Q: The target is CbiX, a cobalamin (vitamin B12) biosynthesis protein from Bacillota.

Target sequence: MKKAVLLVGHGSRRAEANEALVYLADLLKKKRPETEMSYGYLQFAQPDLPAALEALDKKGIEEVAVVPVFLYEGIHIREDIPEVLAEEQKKRPHMRLVQAPVLGIDERMADIVLDRVDQGLRG

Starting nanobody: QVQLVESGGGLVQPGGSLRLSCAASGFTFSDFIMTWVRQAPGKGPEWIADIYRAGSIMRDDSTKGRFTISRDNAKNTLYLQMTSLKPEDTALYYCTAAKNDPKTGDRVLEYRGPGTQVTVSS

Modelled complex:
């Protein structure tokens, strides 16, 4: 069974801001080279979710774990993403779309925050 | 007209250091993910490191700690600092420039340089 991960971000009109999701997808590819790692945006940036899912469909992907890269569950998680996935699922009966929990907060993030504090205080 | 031109290669003794440069022209350098790749005689290409537009780095574990990728967007130049060189580092070193396809998100290699030879030998 061919499987993929689709990271979902809000999107930004500033192209350099969108690079964070691209980099995260590439980090995941390094950790799981056998899994297709992809990304898509809700607004302001390409690919959007339908385009990202179409690209995965053309690659023969049969199951997609959709991971919202957000710190908390807001209206995008509760309404926008499920709505898009429901419409795309109708178009793609051979591809199973599963929405994972939001990225959220994890214990490992505390170390990241402390690193940023140290970087900021140095300069 | 697009160019990527590598320099800084040559003959060096084991344990030595080299700094490679990749000078870019004819495109908006700061919009690209830049990569160093090497290819030894009789082997396939070996990825060394990527550096993203904002400076984030992905690198191969085999040269981790010895090779450092960097970029200077104001000078349109990519660098590879190599230290503690070994005979097995002997290869043609070249840079590539890539973007992600805006429709699919797939990485697309757009440009590649001709390379600079690095030879590590006693």
């Amino acid at each position: 069974m061919k499987k993929a991960v689709l990271l979902v971000g809000h999107g930004s009109r500033r192209a350099e801001a969108n690079e964070a999701l691209v980099y995260l997808a590439d980090l995941l590819k390094k950790k799981r080279p056998e899994t297709e790692m992809s990304y898509g945006y809700l607004q302001f940036a390409q690919p959007d979710l339908p385009a990202a899912l179409e690209a995965l469909d053309k690659k023969g992907i049969e199951e997609v774990a959709v991971v919202p890269v957000f710190l908390y569950e807001g209206i995008h998680i509760r309404e926008d993403i499920p709505e898009v996935l429901a419409e795309e699922q109708k178009k793609r009966p051979h591809m199973r779309l599963v929405q994972a929990p939001v990225l959220g907060i994890d214990e490992r993030m505390a170390d990241i925050v402390l690193d940023r504090v140290d970087q900021g205080l140095r300069g | 007209q697009v160019q990527l031109v590598e320099s800084g290669g040559g003959l060096v003794q084991p344990g030595g250091s080299l700094r490679l440069s990749c000078a870019a022209s004819g495109f908006t350098f700061s919009d690209f993910i830049m990569t160093w790749v090497r290819q030894a005689p009789g082997k396939g290409p070996e990825w060394i490191a990527d550096i993203y537009r904002a400076g984030s780095i992905m690198r191969d574990d085999s040269t981790k700690g010895r090779f450092t990728i960097s970029r200077d967007n104001a000078k349109n130049t990519l660098y590879l600092q190599m230290t503690s060189l070994k005979p097995e580092d002997t290869a043609l070193y070249y840079c590539t420039a890539a973007k992600n396809d805006p429709k699919t998100g797939d990485r697309v290699l757009e440009y590649r340089g001709p390379g600079t030879q690095v030879t590590v030998s006693s």

A: Every structure and outcome here is a computed prediction, with nothing measured in a lab.

Q: The first candidate is p.Thr104Leu, in the binder's CDR3, where threonine rests against target Ala55. Does it reduce predicted affinity?

A: Yes, predicted affinity falls sharply, and the binder has no reliable placement. Leucine may be too bulky here. The starting design remains the current lead.

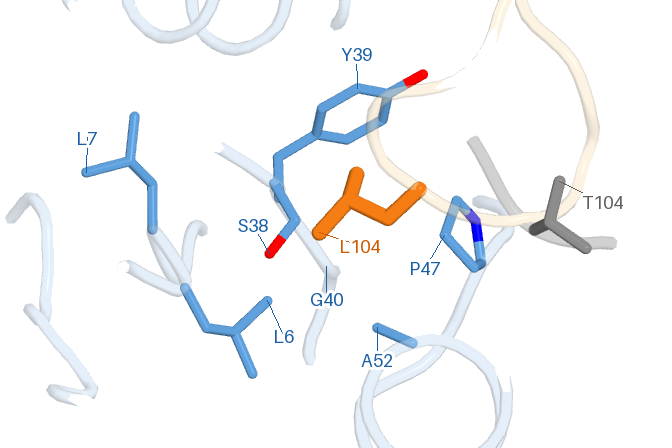
Edit p.Thr104Leu is overlaid on the earlier pose near target Tyr39, Pro47 and Ala52, with the old side chain gray, the new one orange and target residues blue. Throughout, dashed lines are the polar contacts of just the one model drawn; a bond that most other predictions lack is treated as absent in the text.

Q: Binder Arg107 forms a salt bridge with target Asp26. What happens to binding with p.Arg107Lys?

A: It is predicted to drop steeply, leaving the pose uncertain. Lysine keeps the charge, so arginine's reach or its forked hydrogen-bonding tip probably matters.

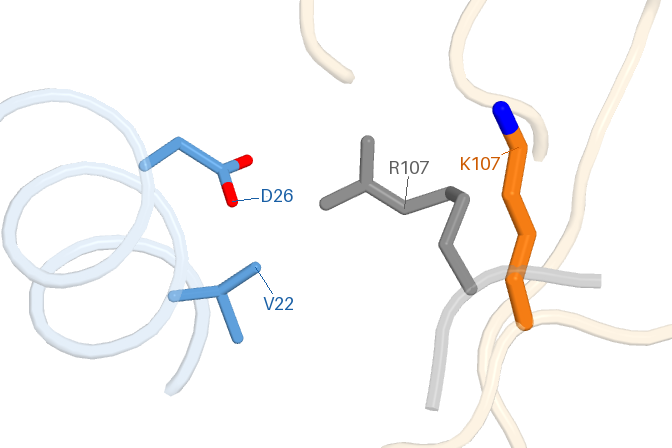
Edit p.Arg107Lys is overlaid on the earlier pose beside target Val22 and Asp26.

Q: Asn100 in CDR3 hydrogen-bonds to Tyr39, on a target strand. With p.Asn100Leu, does the binder become less sticky?

A: Yes, far less sticky in the prediction, with no dependable pose. Leucine is similar in size, but its side chain cannot hydrogen-bond, which may explain the loss.

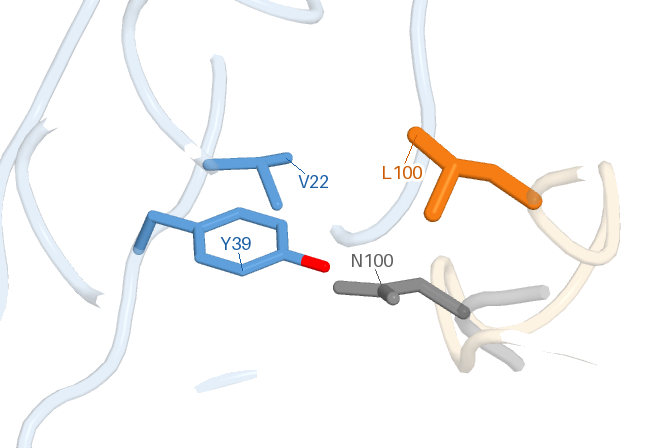
Edit p.Asn100Leu is shown with target Val22 and Tyr39.

Q: Tyr52 in CDR2 lies against Glu19, Tyr23 and Asp26 on a target helix, hydrogen-bonding to Asp26. Does p.Tyr52Asp weaken the interaction?

A: Yes, the modelled interaction weakens greatly, and its geometry is unclear. The edit removes the ring and probably sets a negative charge between two acidic target residues.

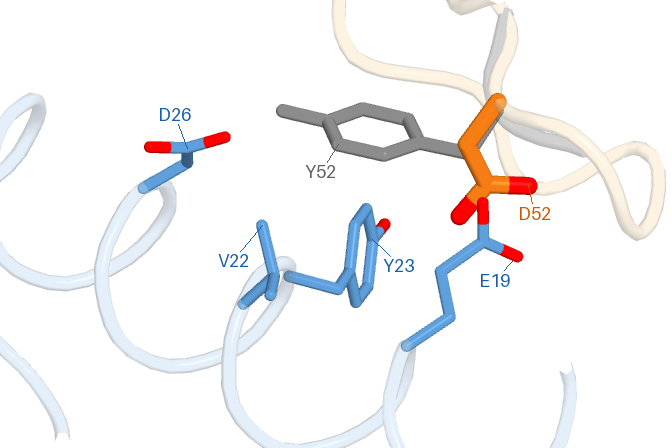
Edit p.Tyr52Asp is overlaid on the earlier pose beside target Glu19, Tyr23 and Asp26.

Q: The next candidate pairs p.Asn100Gly with p.Glu110Leu in CDR3. Asn100 bonds to target Tyr39, while Glu110 has no consistent target contact. Does the pair reduce affinity?

A: Yes, predicted affinity decreases, and no trustworthy pose emerges. Losing the hydrogen bond is again plausible, though the two edits' effects cannot be separated.

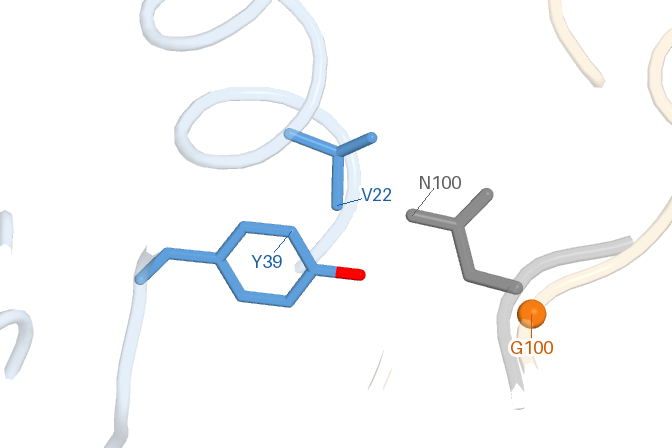
Edit p.Asn100Gly is shown with target Val22 and Tyr39.

Q: Met58 in CDR2 nestles against target Tyr23, Asp26, Leu27 and Lys30. What happens with p.Met58Gln?

A: Binding is expected to go down, and the new contacts are uncertain. A polar amide probably suits the greasy surface around target Tyr23 and Leu27 poorly.

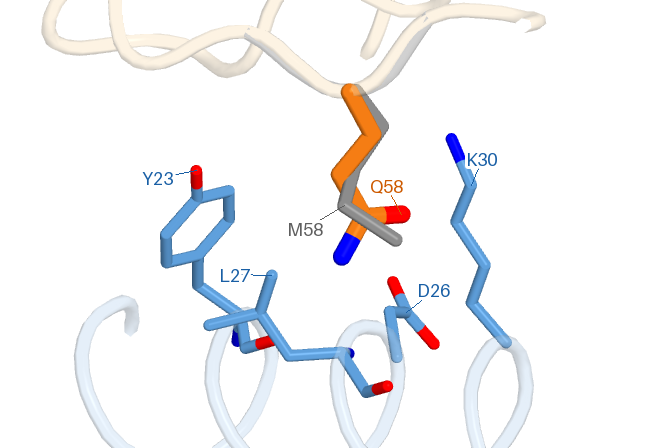
Edit p.Met58Gln is overlaid on the earlier pose beside target Tyr23, Asp26, Leu27 and Lys30.

Q: Ala54 in CDR2 makes a backbone hydrogen bond to target Glu19. With p.Ala54Phe, is the binder less sticky?

A: No, it is predicted to be stickier, and this candidate becomes the current lead. Phenylalanine keeps the bond and covers target Ala15, Glu16 and Glu19. That added surface seems to outweigh the packing that binder Arg53 loses against Glu19.

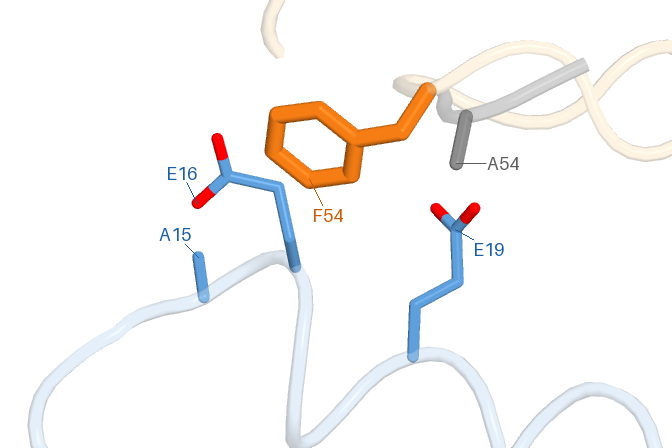
Edit p.Ala54Phe is shown with target Ala15, Glu16 and Glu19.

Q: With Phe54 carried forward, does p.Thr104Gln, at the contact with target Ala55, weaken the interaction?

A: Yes, the computed interaction is much weaker, without a settled pose. Polar glutamine fares badly just as greasy leucine does, suggesting a need for threonine's compact shape.

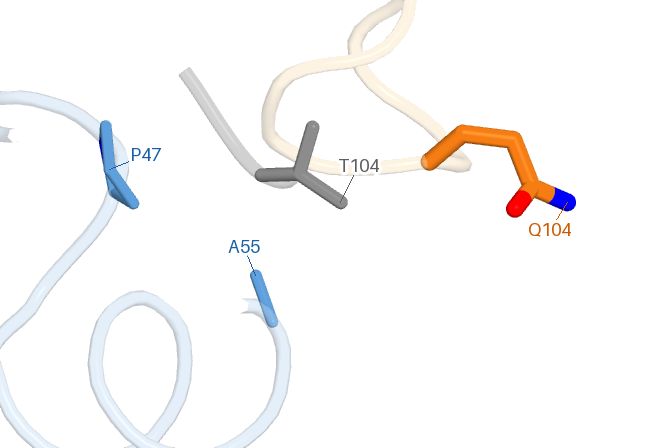
Edit p.Thr104Gln is overlaid on the earlier pose beside target Pro47 and Ala55.

Q: Does p.Phe54Leu, replacing the ring over target Ala15, Glu16 and Glu19, reduce affinity?

A: Yes, predicted affinity decreases. Leucine keeps the backbone bond but packs against only Glu16. Binder Arg53 leans on target Glu19 again, apparently without making up for the ring.

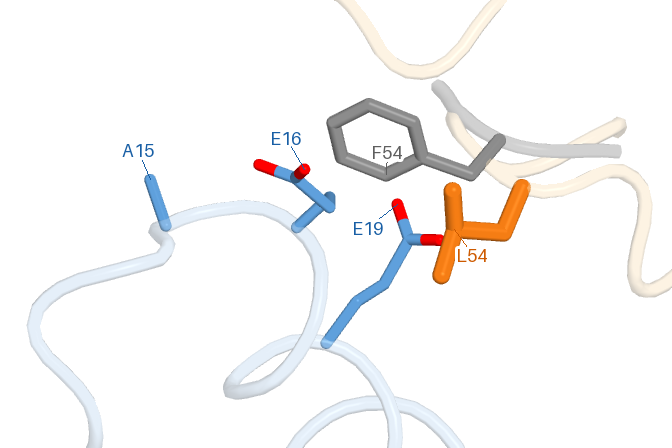
Edit p.Phe54Leu is shown with target Ala15, Glu16 and Glu19.

Q: Binder Ile57 has a backbone hydrogen bond to target Tyr23. Binder Asp106 forms a salt bridge with target Lys59 but sits near the like-charged Glu36. What happens with p.Ile57Tyr plus p.Asp106Ser?

A: Predicted binding goes far down, and the binder cannot be placed reliably. Losing the bridge may cost more than easing the repulsion gains, but the tyrosine could also be responsible.

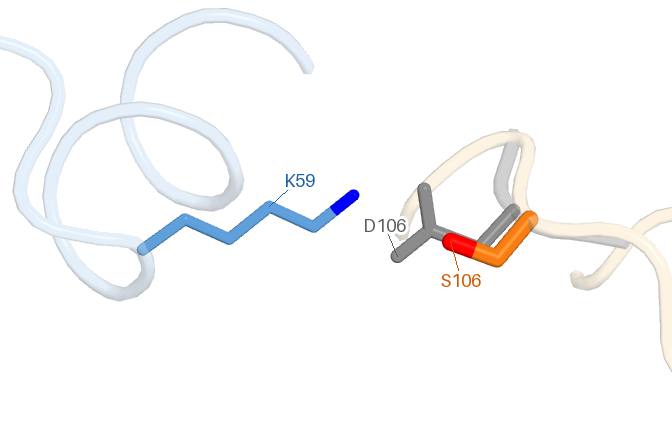
Edit p.Asp106Ser is shown with target Lys59.

Q: Another candidate combines p.Phe54Trp, over target Ala15, Glu16 and Glu19, with p.Thr104Met, beside target Ala55. Is it less sticky?

A: Yes, it is modelled as much less sticky, with an unresolved pose. Methionine fits the pattern of larger residues faring poorly at 104, so tryptophan's own effect remains unknown.

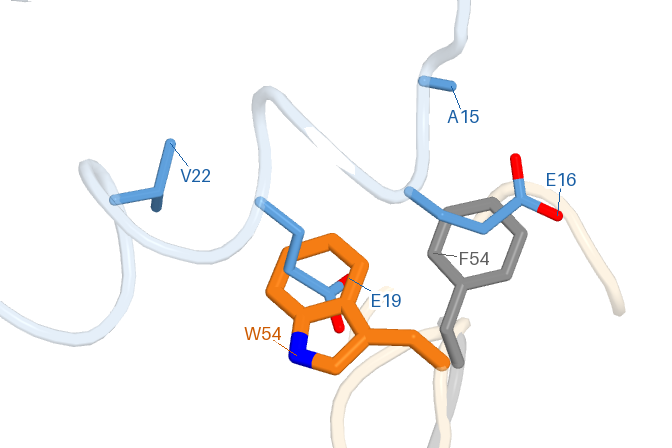
Edit p.Phe54Trp is overlaid on the earlier pose beside target Ala15, Glu16, Glu19 and Val22.

Q: Does p.Phe54Gly, at that same helical patch, weaken the interaction?

A: Yes, the predicted weakening is large. Only the backbone bond to target Glu19 remains. Glycine offers no side chain for packing and may also loosen the loop.

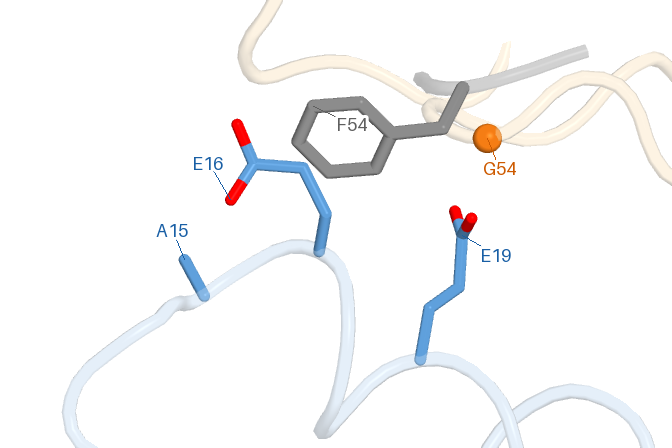
Edit p.Phe54Gly is shown with target Ala15, Glu16 and Glu19.

Q: Ser56 in CDR2 touches target Tyr23. Does p.Ser56Val reduce affinity?

A: No, predicted affinity seems steady. Valine touches the same tyrosine and apparently adds little, so the current lead keeps serine.

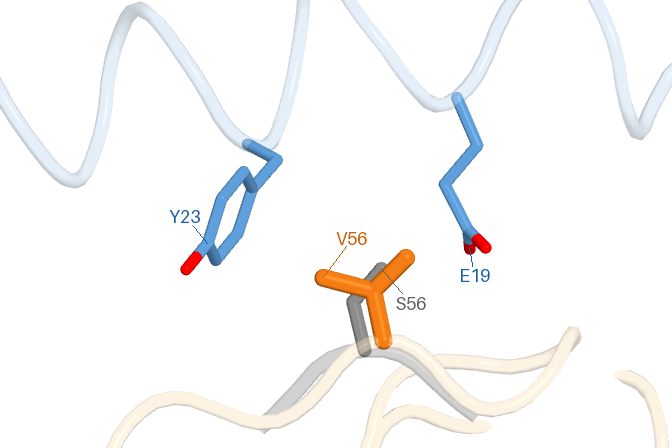
Edit p.Ser56Val is shown with target Glu19 and Tyr23.

Q: Binder Met58 contacts target Tyr23, Asp26, Leu27 and Lys30, while Pro102 in CDR3 grazes target loop residues Gln46 and Pro47. What happens with p.Met58Leu plus p.Pro102Ser?

A: Binding is predicted to go up, and both edits enter the current lead. Leu58 meets target Asp26, Leu27 and Lys30, and Ser102 still only brushes the loop. These contacts do not explain the gain, and neither edit can be credited alone.

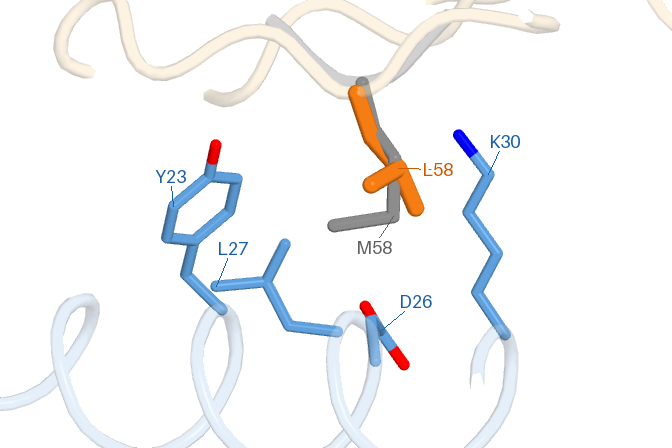
Edit p.Met58Leu is shown with target Tyr23, Asp26, Leu27 and Lys30.

Q: With p.Ser56Tyr, replacing the serine against target Tyr23, does the binder become less sticky?

A: No, it is predicted to be stickier, making this the current lead. Tyr56 spans target Glu19, Ala20 and Tyr23, probably covering helix surface that serine and valine are too short to reach.

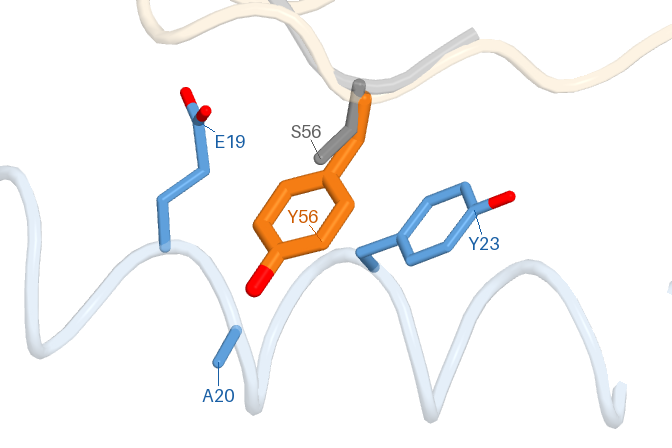
Edit p.Ser56Tyr is shown with target Glu19, Ala20 and Tyr23.

Q: Which candidate is best overall?

A: The one carrying p.Ala54Phe, p.Ser56Tyr, p.Met58Leu and p.Pro102Ser. It ranks far above the start, with a confidently predicted interface.

Its sequence: QVQLVESGGGLVQPGGSLRLSCAASGFTFSDFIMTWVRQAPGKGPEWIADIYRFGYILRDDSTKGRFTISRDNAKNTLYLQMTSLKPEDTALYYCTAAKNDSKTGDRVLEYRGPGTQVTVSS

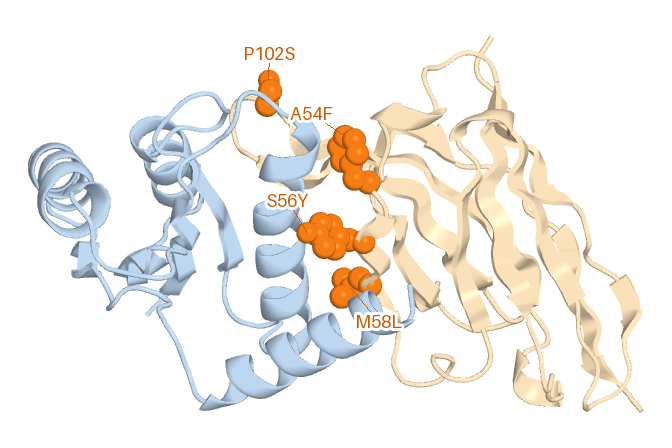
The whole complex shows the target in pale blue and the binder in pale orange, with side chains that differ from the start as orange spheres.

Q: What does this target want from a binder?

A: The predictions favor a CDR2 that covers the target's helical surface from Ala15 to Lys30. That means aromatic rings at binder positions 52, 54 and 56, and a hydrophobic residue at 58, where leucine also touches target Tyr23 in the final complex. Backbone hydrogen bonds from CDR2 and a salt bridge from framework Asp61 to target Lys30 accompany this packing.

In CDR3, they favor Asn100 for target Tyr39, compact Thr104 for Ala55 and Arg107 for Asp26. Binder Asp106 may be worth keeping for target Lys59, though it is never edited alone. On the binder, they argue against aspartate at 52, shrinking Phe54, a polar amide at 58, losing the amide at 100, longer side chains at 104 and lysine at 107.